Minibinder design against a Schistosoma XRCC1_N domain-containing protein

Target sequence: MPHKLPFRVVYVSSQDEHFPATELNHHHPGTKGWISTRFCSYPQQLILSLEAKASFRKIQLLCHQYLIASKIEFFVGDTPDDEMEHFKNARYTRLGYVALSDNQATEYKARELKSVHIDASGSYIQLFLYKNHPNNLNLYSQVGIVAINLIGDFIDKNGQSDSDDSPVGLFRYVILF

Starting binder: MKFIFHGPGNMVLEVEANSLEEAMEKAYEELKDFISSEDEIELAPPENLTEEELKKFKEIMSR

In silico complex, binder last:
């Protein structure tokens, strides 16, 4: 059964002094989250590293109220067997993208929890965050993410999922991408 | 059918489901890592309701 996978941020393209990308290592809505630097270039980039190869089923994003990327593009990374394990040596395969709501309908008060269903394996997740939605609260053209959860299972050396929490012989719901 | 749920800290979640019961199960599964109990999840009124429908929705939710 897929479960929350620990990760660490190993790369970020920019960060505000008070909202560093390491805040994303805390999987709690009470954290401050990450915010890009003011007037940053686009797209902004994050790379998340897992301790081992995993099979990913879902990415959850807790969005900022008004520092919202117009879209986020996702890649999965895996290091070739003949190279040293490192995010710079990984080969990234595009998974797709999601468009994010501009949040105007809630008067910029809501923090949307966006769930992205995926079916991929690797040791890294790479995000590209595109130009922010314009609004009167985002004075400095920034983007941010309050929290990220990765959902899936770690894969052992034989390529099998290492999850053993699944009910025996019965799955009431199968989520396909 | 789309359902909108609210959580703590102004969290908002949209789920698609064929019934309210299914929607609540999905909302809990998405929100469980961010909440202490199911009581922190609140169903929002559907968008595009007439005044009469919104009034009825509020009566149902006030029980």
């Amino acid at each position: 059964m897929p479960h929350k996978l620990p990760f660490r941020v190993v790369y970020v393209s920019s960060q505000d002094e008070h909202f560093p990308a390491t805040e994303l290592n805390h999987h709690h809505p009470g954290t401050k989250g990450w915010i890009s630097t003011r007037f940053c270039s686009y797209p902004q980039q994050l790379i998340l590293s897992l301790e081992a190869k995993a099979s990913f089923r879902k990415i959850q994003l807790l969005c900022h109220q008004y520092l919202i990327a117009s879209k986020i593009e996702f890649f999965v990374g895996d290091t070739p067997d003949d190279e040293m394990e490192h995010f710079k040596n990984a080969r990234y395969t595009r998974l797709g993208y999601v468009a994010l709501s501009d949040n105007q309908a809630t008067e910029y008060k809501a923090r949307e929890l966006k769930s992205v269903h995926i079916d991929a394996s690797g040791s890294y997740i790479q995000l590209f965050l595109y130009k922010n939605h314009p609004n009167n609260l985002n004075l400095y053209s920034q983007v941010g993410i309050v929290a990220i959860n990765l959902i899936g299972d770690f894969i052992d050396k034989n390529g099998q999922s290492d999850s053993d929490d699944s009910p025996v012989g019965l799955f009431r719901y199968v989520i396909l991408f | 059918m789309k359902f909108i749920f609210h959580g703590p800290g102004n969290m908002v979640l949209e789920v698609e489901a064929n019934s309210l019961e299914e929607a609540m199960e999905k909302a809990y599964e998405e929100l469980k890592d961010f909440i202490s109990s199911e009581d922190e999840i609140e169903l929002a009124p559907p968008e595009n309701l007439t005044e009469e429908e919104l009034k009825k929705f509020k009566e149902i939710m006030s029980r």

All structures and binding outcomes here are computed, and none has been measured.

G9K+V12D leaves predicted binding about the same. The pose shifts, but binder loop residue 9 keeps its hydrogen bond to target R111, and strand residue 12 still pairs with target R111 and L113. These bonds use the binder's backbone, which may explain the tolerance. The starting design remains the current lead.

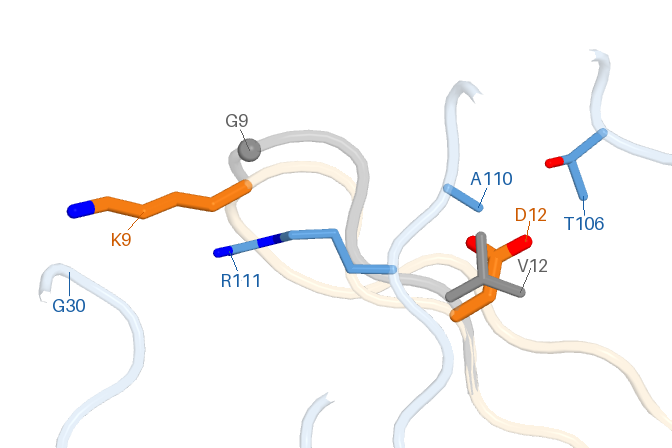
V12D and G9K with target G30, T106, A110 and R111; in close-ups, old side chains are gray, new ones orange and target residues blue. These views use one predicted model apiece and draw its polar contacts as dashes; the text counts only contacts that most of the models share.

G9N+N10D+E30K+D33Y is predicted to impair binding, and the mutant cannot be placed reliably. In the current lead, the binder's helical E30 forms a salt bridge with target K58 and hydrogen bonds with Q60 and S115. Putting a positive charge beside K58 is a plausible cause, though no mutation is isolated.

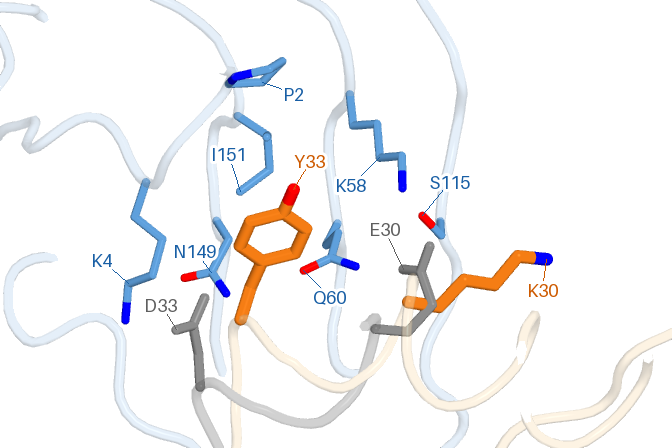
D33Y and E30K with target K4, K58, Q60, S115 and N149.

With V12N+F34L, predicted affinity falls sharply and the pose is uncertain. Binder F34, on the first helix, normally rests against target P29, Q60, L113 and N149, a space leucine may underfill. Asparagine also favors strands less than valine does.

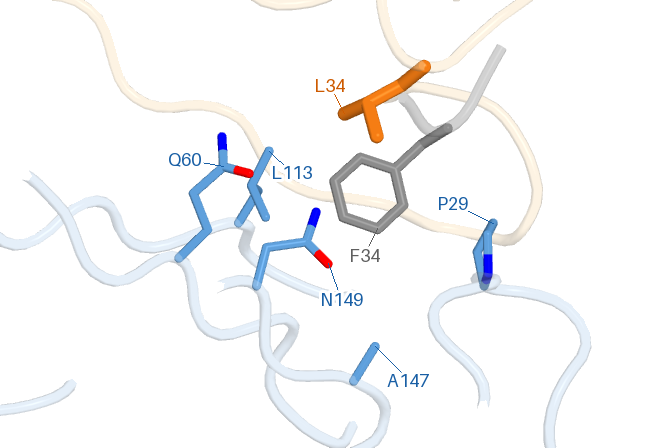
F34L, laid onto the earlier pose, with target P29, Q60, L113, A147 and N149.

G9R+E30G+D33S+F34Y is expected to hurt badly, leaving no dependable pose. Glycine removes the side chain that meets target K58 and S115 and may loosen the helix, while tyrosine adds a hydroxyl to a partly nonpolar site.

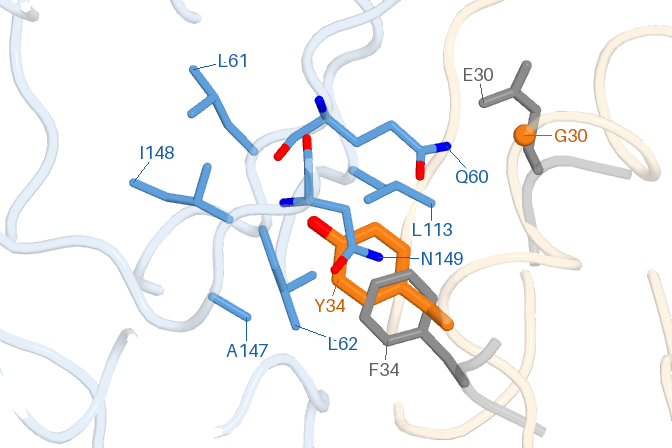
F34Y and E30G with target Q60, L62, L113, A147 and N149.

Computed binding goes up with G9Y+V12K, which becomes the current lead. Binder Y9 gives up the backbone bond to target R111 and lies against the target's H28, P29 and G30 loop, offering a broad ring where glycine had no side chain. K12 preserves the strand pairing and reaches target T106. Binder D33 also gains a salt bridge to target K58, and F34 a backbone hydrogen bond to target K4. Either mutation could be responsible.

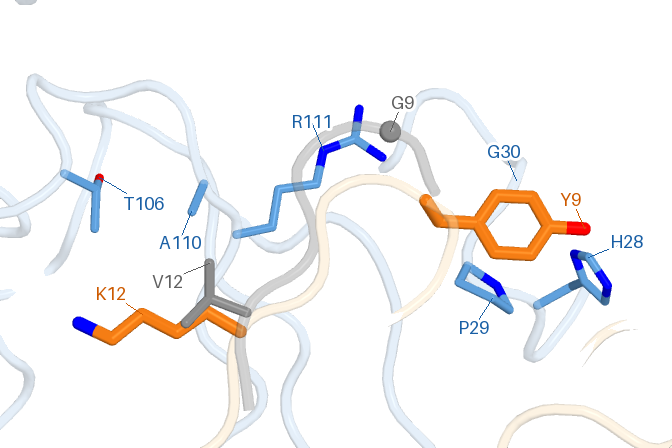
V12K and G9Y with target H28, P29, G30, T106, A110 and R111.

Predicted binding is weaker for Y9G+D33E. The ring's contact with the target loop disappears, and the longer acid at binder position 33 loses the salt bridge to target K58. The pose shifts, taking binder M11 off target P29. New contacts from binder Y28 and E42 to target F171 and V174 apparently do not compensate.

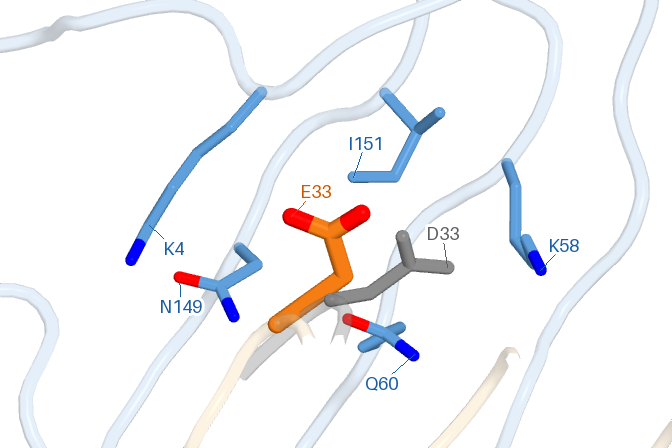
D33E with target K4, K58, Q60, N149 and I151.

M11R+I60Y sends computed binding steeply down, with no trustworthy placement. The binder's strand residue M11 had nestled against target P29 and L62, nonpolar neighbors ill suited to a charge. Binder I60, on the second helix, lies away from the interface, so any effect there is probably indirect.

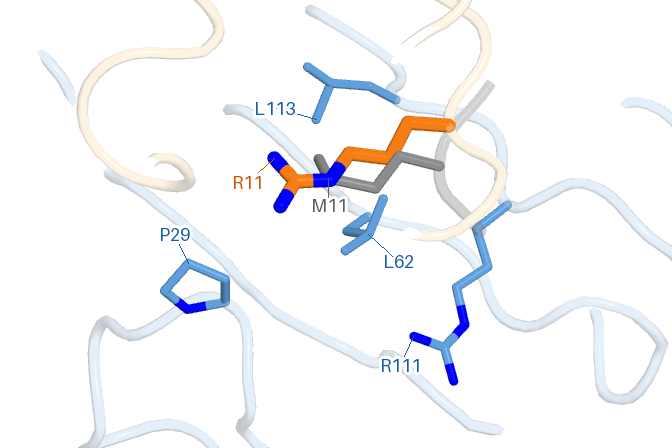
M11R with target P29, L62, R111 and L113.

E29L+S37D is predicted to improve binding and becomes the current lead. Binder loop residue 37, previously without a lasting partner, now hydrogen bonds to target H28, a natural match for a carboxylate. Binder position 29 stays clear of the target, though leucine could help through the helix.

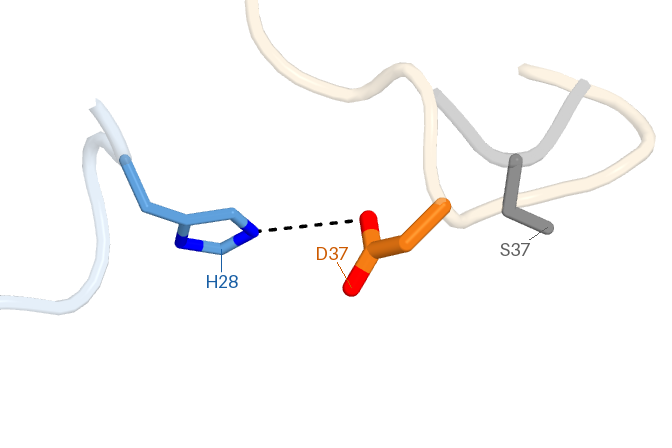
S37D with target H28.

Predicted affinity drops steeply with Y9G+N10D+D33E+F34Y. Binder D10 gains a salt bridge to target R111 and a hydrogen bond to Q65, and Y34 adds backbone hydrogen bonds. However, the pose moves and binder residues 9, 11 and 34 all lose target P29, while E33 keeps K58 but loses N149 and I151. The new polar contacts seem a poor exchange.

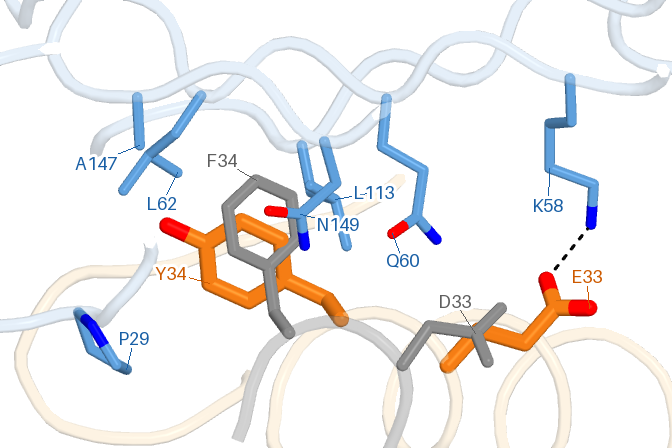
F34Y and D33E with target P29, K58, Q60, L62, L113, A147 and N149.

I35L+S36P makes no appreciable difference to computed binding and is not retained. In the binder's loop, P36 settles against target H28, while L35 only grazes K4 and P29. Binder M11, K12 and F34 lose target L113, A110 and A147 respectively, perhaps cancelling any gain.

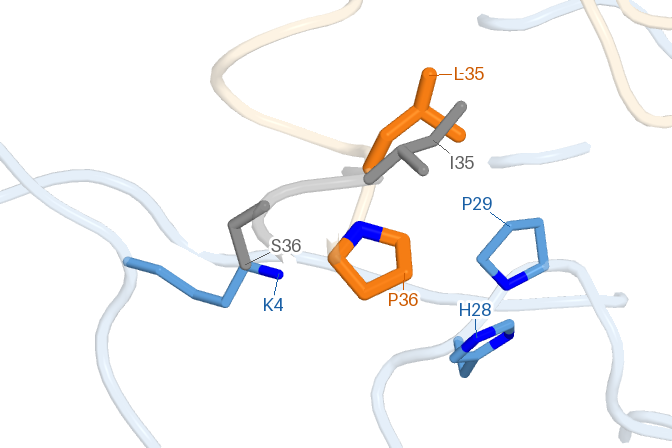
S36P and I35L with target K4, H28 and P29.

Y9F+F34V is expected to hurt. Binder F9 covers the same target loop as tyrosine did. The small V34 keeps target P29 and L113 but no longer reaches Q60, L62, A147 or N149, making it the likelier cause.

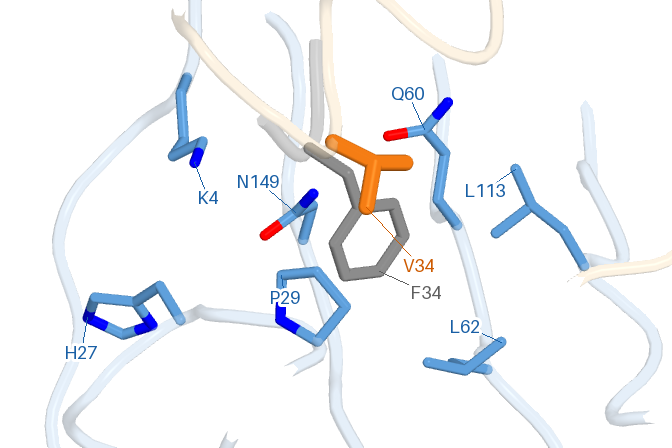
F34V with target K4, P29, Q60, L62, L113 and N149.

For N10I+E14D+E30R+D33S, predicted binding is much weaker and the pose unresolved. Both binder acids that paired with target K58 are gone, one replaced by a like charge. Isoleucine may also strain the loop where N10 bonded to target R111 through its backbone. Binder E14 had no regular partner.

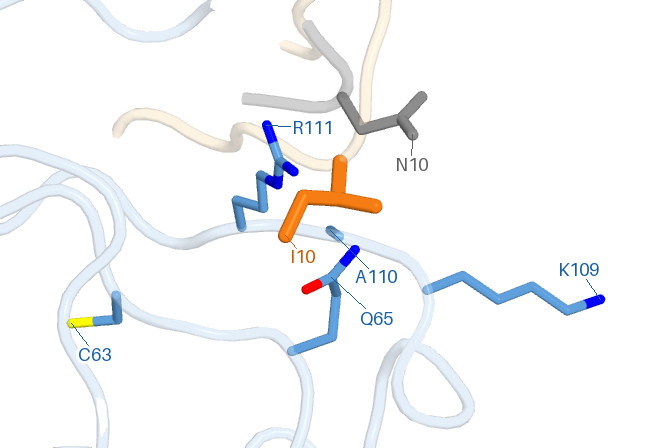
N10I, laid onto the earlier pose, with target C63, Q65, K109, A110 and R111.

L13Y+S36W is predicted to impair binding severely. Binder strand residue L13 sat against target L113, which tyrosine hardly reaches in the shifted pose. W36 leans on target H28 and P29, and binder F34 picks up H27. The two bulky rings may displace the binder from a better fit.

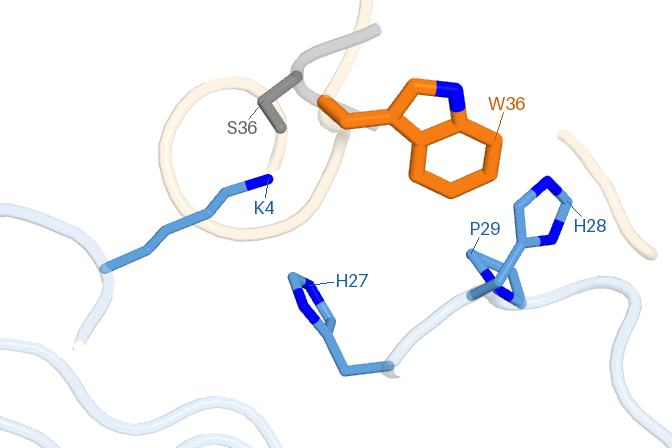
S36W with target K4, H27, H28 and P29.

Computed binding goes down with Y9E+L13M+E30D+L31Q. Binder E9 trades the target loop for a salt bridge to R111. The shorter D30 retains target K58 but loses the hydrogen bond to S115. M13 still meets target L113, and position 31 only brushes it. As the pose shifts, binder M11 loses target P29 and L62, and binder E14 approaches the like-charged target E112.

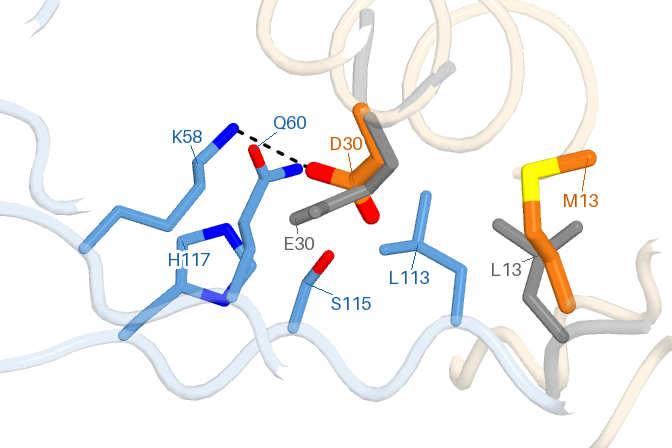
E30D and L13M with target K58, Q60, L113, S115 and H117, the old binder laid onto the new pose.

M11F+D33N is expected to hurt considerably. Binder F11 touches target P29, L62 and L113, just as methionine did. Neutral N33 still contacts target N149 and I151 but cannot form the salt bridge to K58. Lost charge is the visible explanation, although the rigid ring may also fit less well.

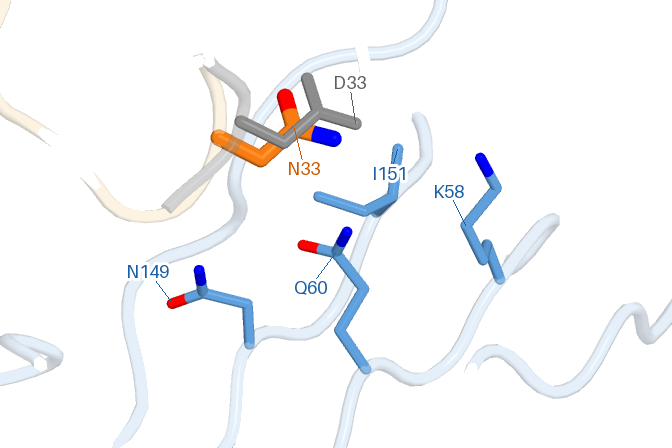
D33N with target K58, Q60, N149 and I151.

Predicted affinity falls a long way with L13V+E30I. Binder V13 stays against target L113, but nonpolar I30 gives up the K58 salt bridge and the side-chain hydrogen bonds to Q60 and S115. Its contact with L113 seems no substitute, and the altered pose again brings binder E14 near target E112.

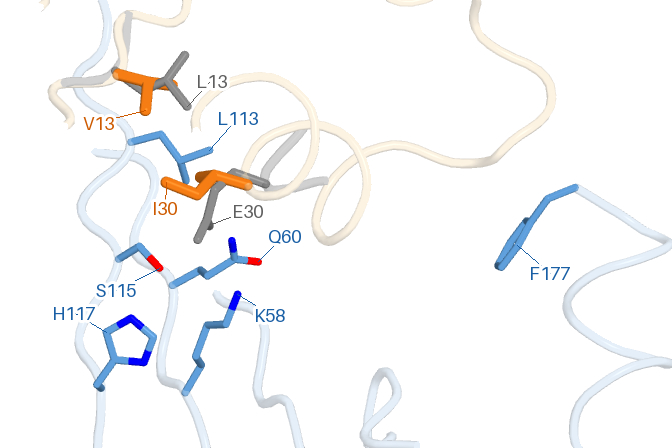
E30I and L13V with target K58, Q60, L113, S115 and H117.

K12A+D37E leaves predicted binding far weaker. Binder A12 maintains the strand pairing but loses target T106 and A110, and the longer E37 no longer bonds to target H28. These modest contact changes do not fully explain so large a drop.

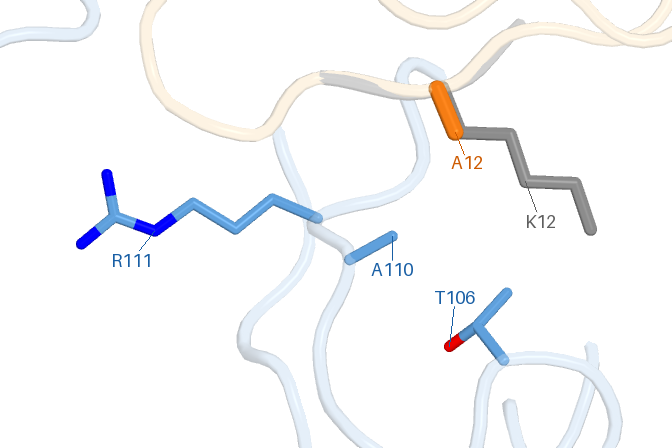
K12A with target T106, A110 and R111.

With M1K+I35L+S36P+P46G, predicted affinity rises, and this mutant becomes the current lead. Binder P36 again meets target H28 and L35 remains marginal, while M11 loses target L113 and K12 loses T106 and A110. Since I35L+S36P alone was neutral, the gain presumably involves M1K, in the first strand, or P46G, in a loop. Neither consistently touches the target, so the contacts do not explain it.

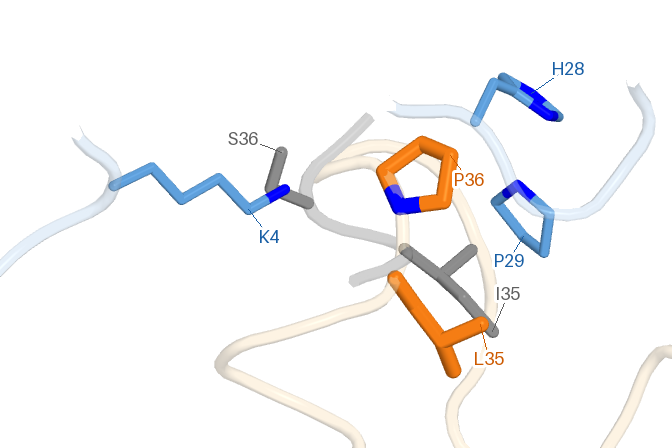
S36P and I35L with target K4, H28 and P29.

The best design carries M1K+G9Y+V12K+E29L+I35L+S36P+S37D+P46G. It has a confidently modelled interface and is predicted to bind far better than the start.

Final binder: KKFIFHGPYNMKLEVEANSLEEAMEKAYLELKDFLPDEDEIELAPGENLTEEELKKFKEIMSR

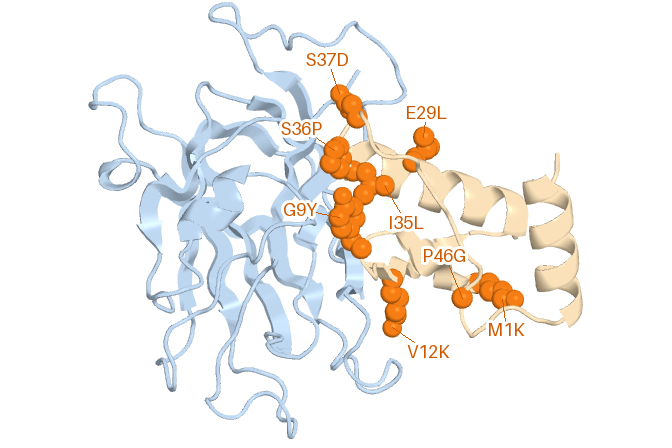
The final complex, with the target pale blue, the binder pale orange and side chains that differ from the start as orange spheres.

The predictions favor a binder whose residues 10 and 12 pair backbone to backbone with the target strand at R111 and L113, with M11 against target P29 and L62, and L13 against target L113. On the helix, they favor phenylalanine at 34, filling the site formed by target P29, Q60, L62, L113, A147 and N149. Beside it, E30 and D33 both pair with target K58, and length appears to matter as well as charge. The target's H28 to G30 loop seems to suit an aromatic ring at binder position 9. K12 and D37 also arrived with predicted gains, although their side-chain contacts are not prominent in the final model, and P36 appears tolerated.

The predictions argue against removing or reversing the acids at binder positions 30 and 33, shrinking F34 or adding a hydroxyl to it, putting charge at 11, or putting rings at 11 and 13. Extra salt bridges to target R111 do not rescue mutants that lose contact with P29. Every mutant combines several mutations, so these preferences are inferred from recurring patterns and none is established for a single residue.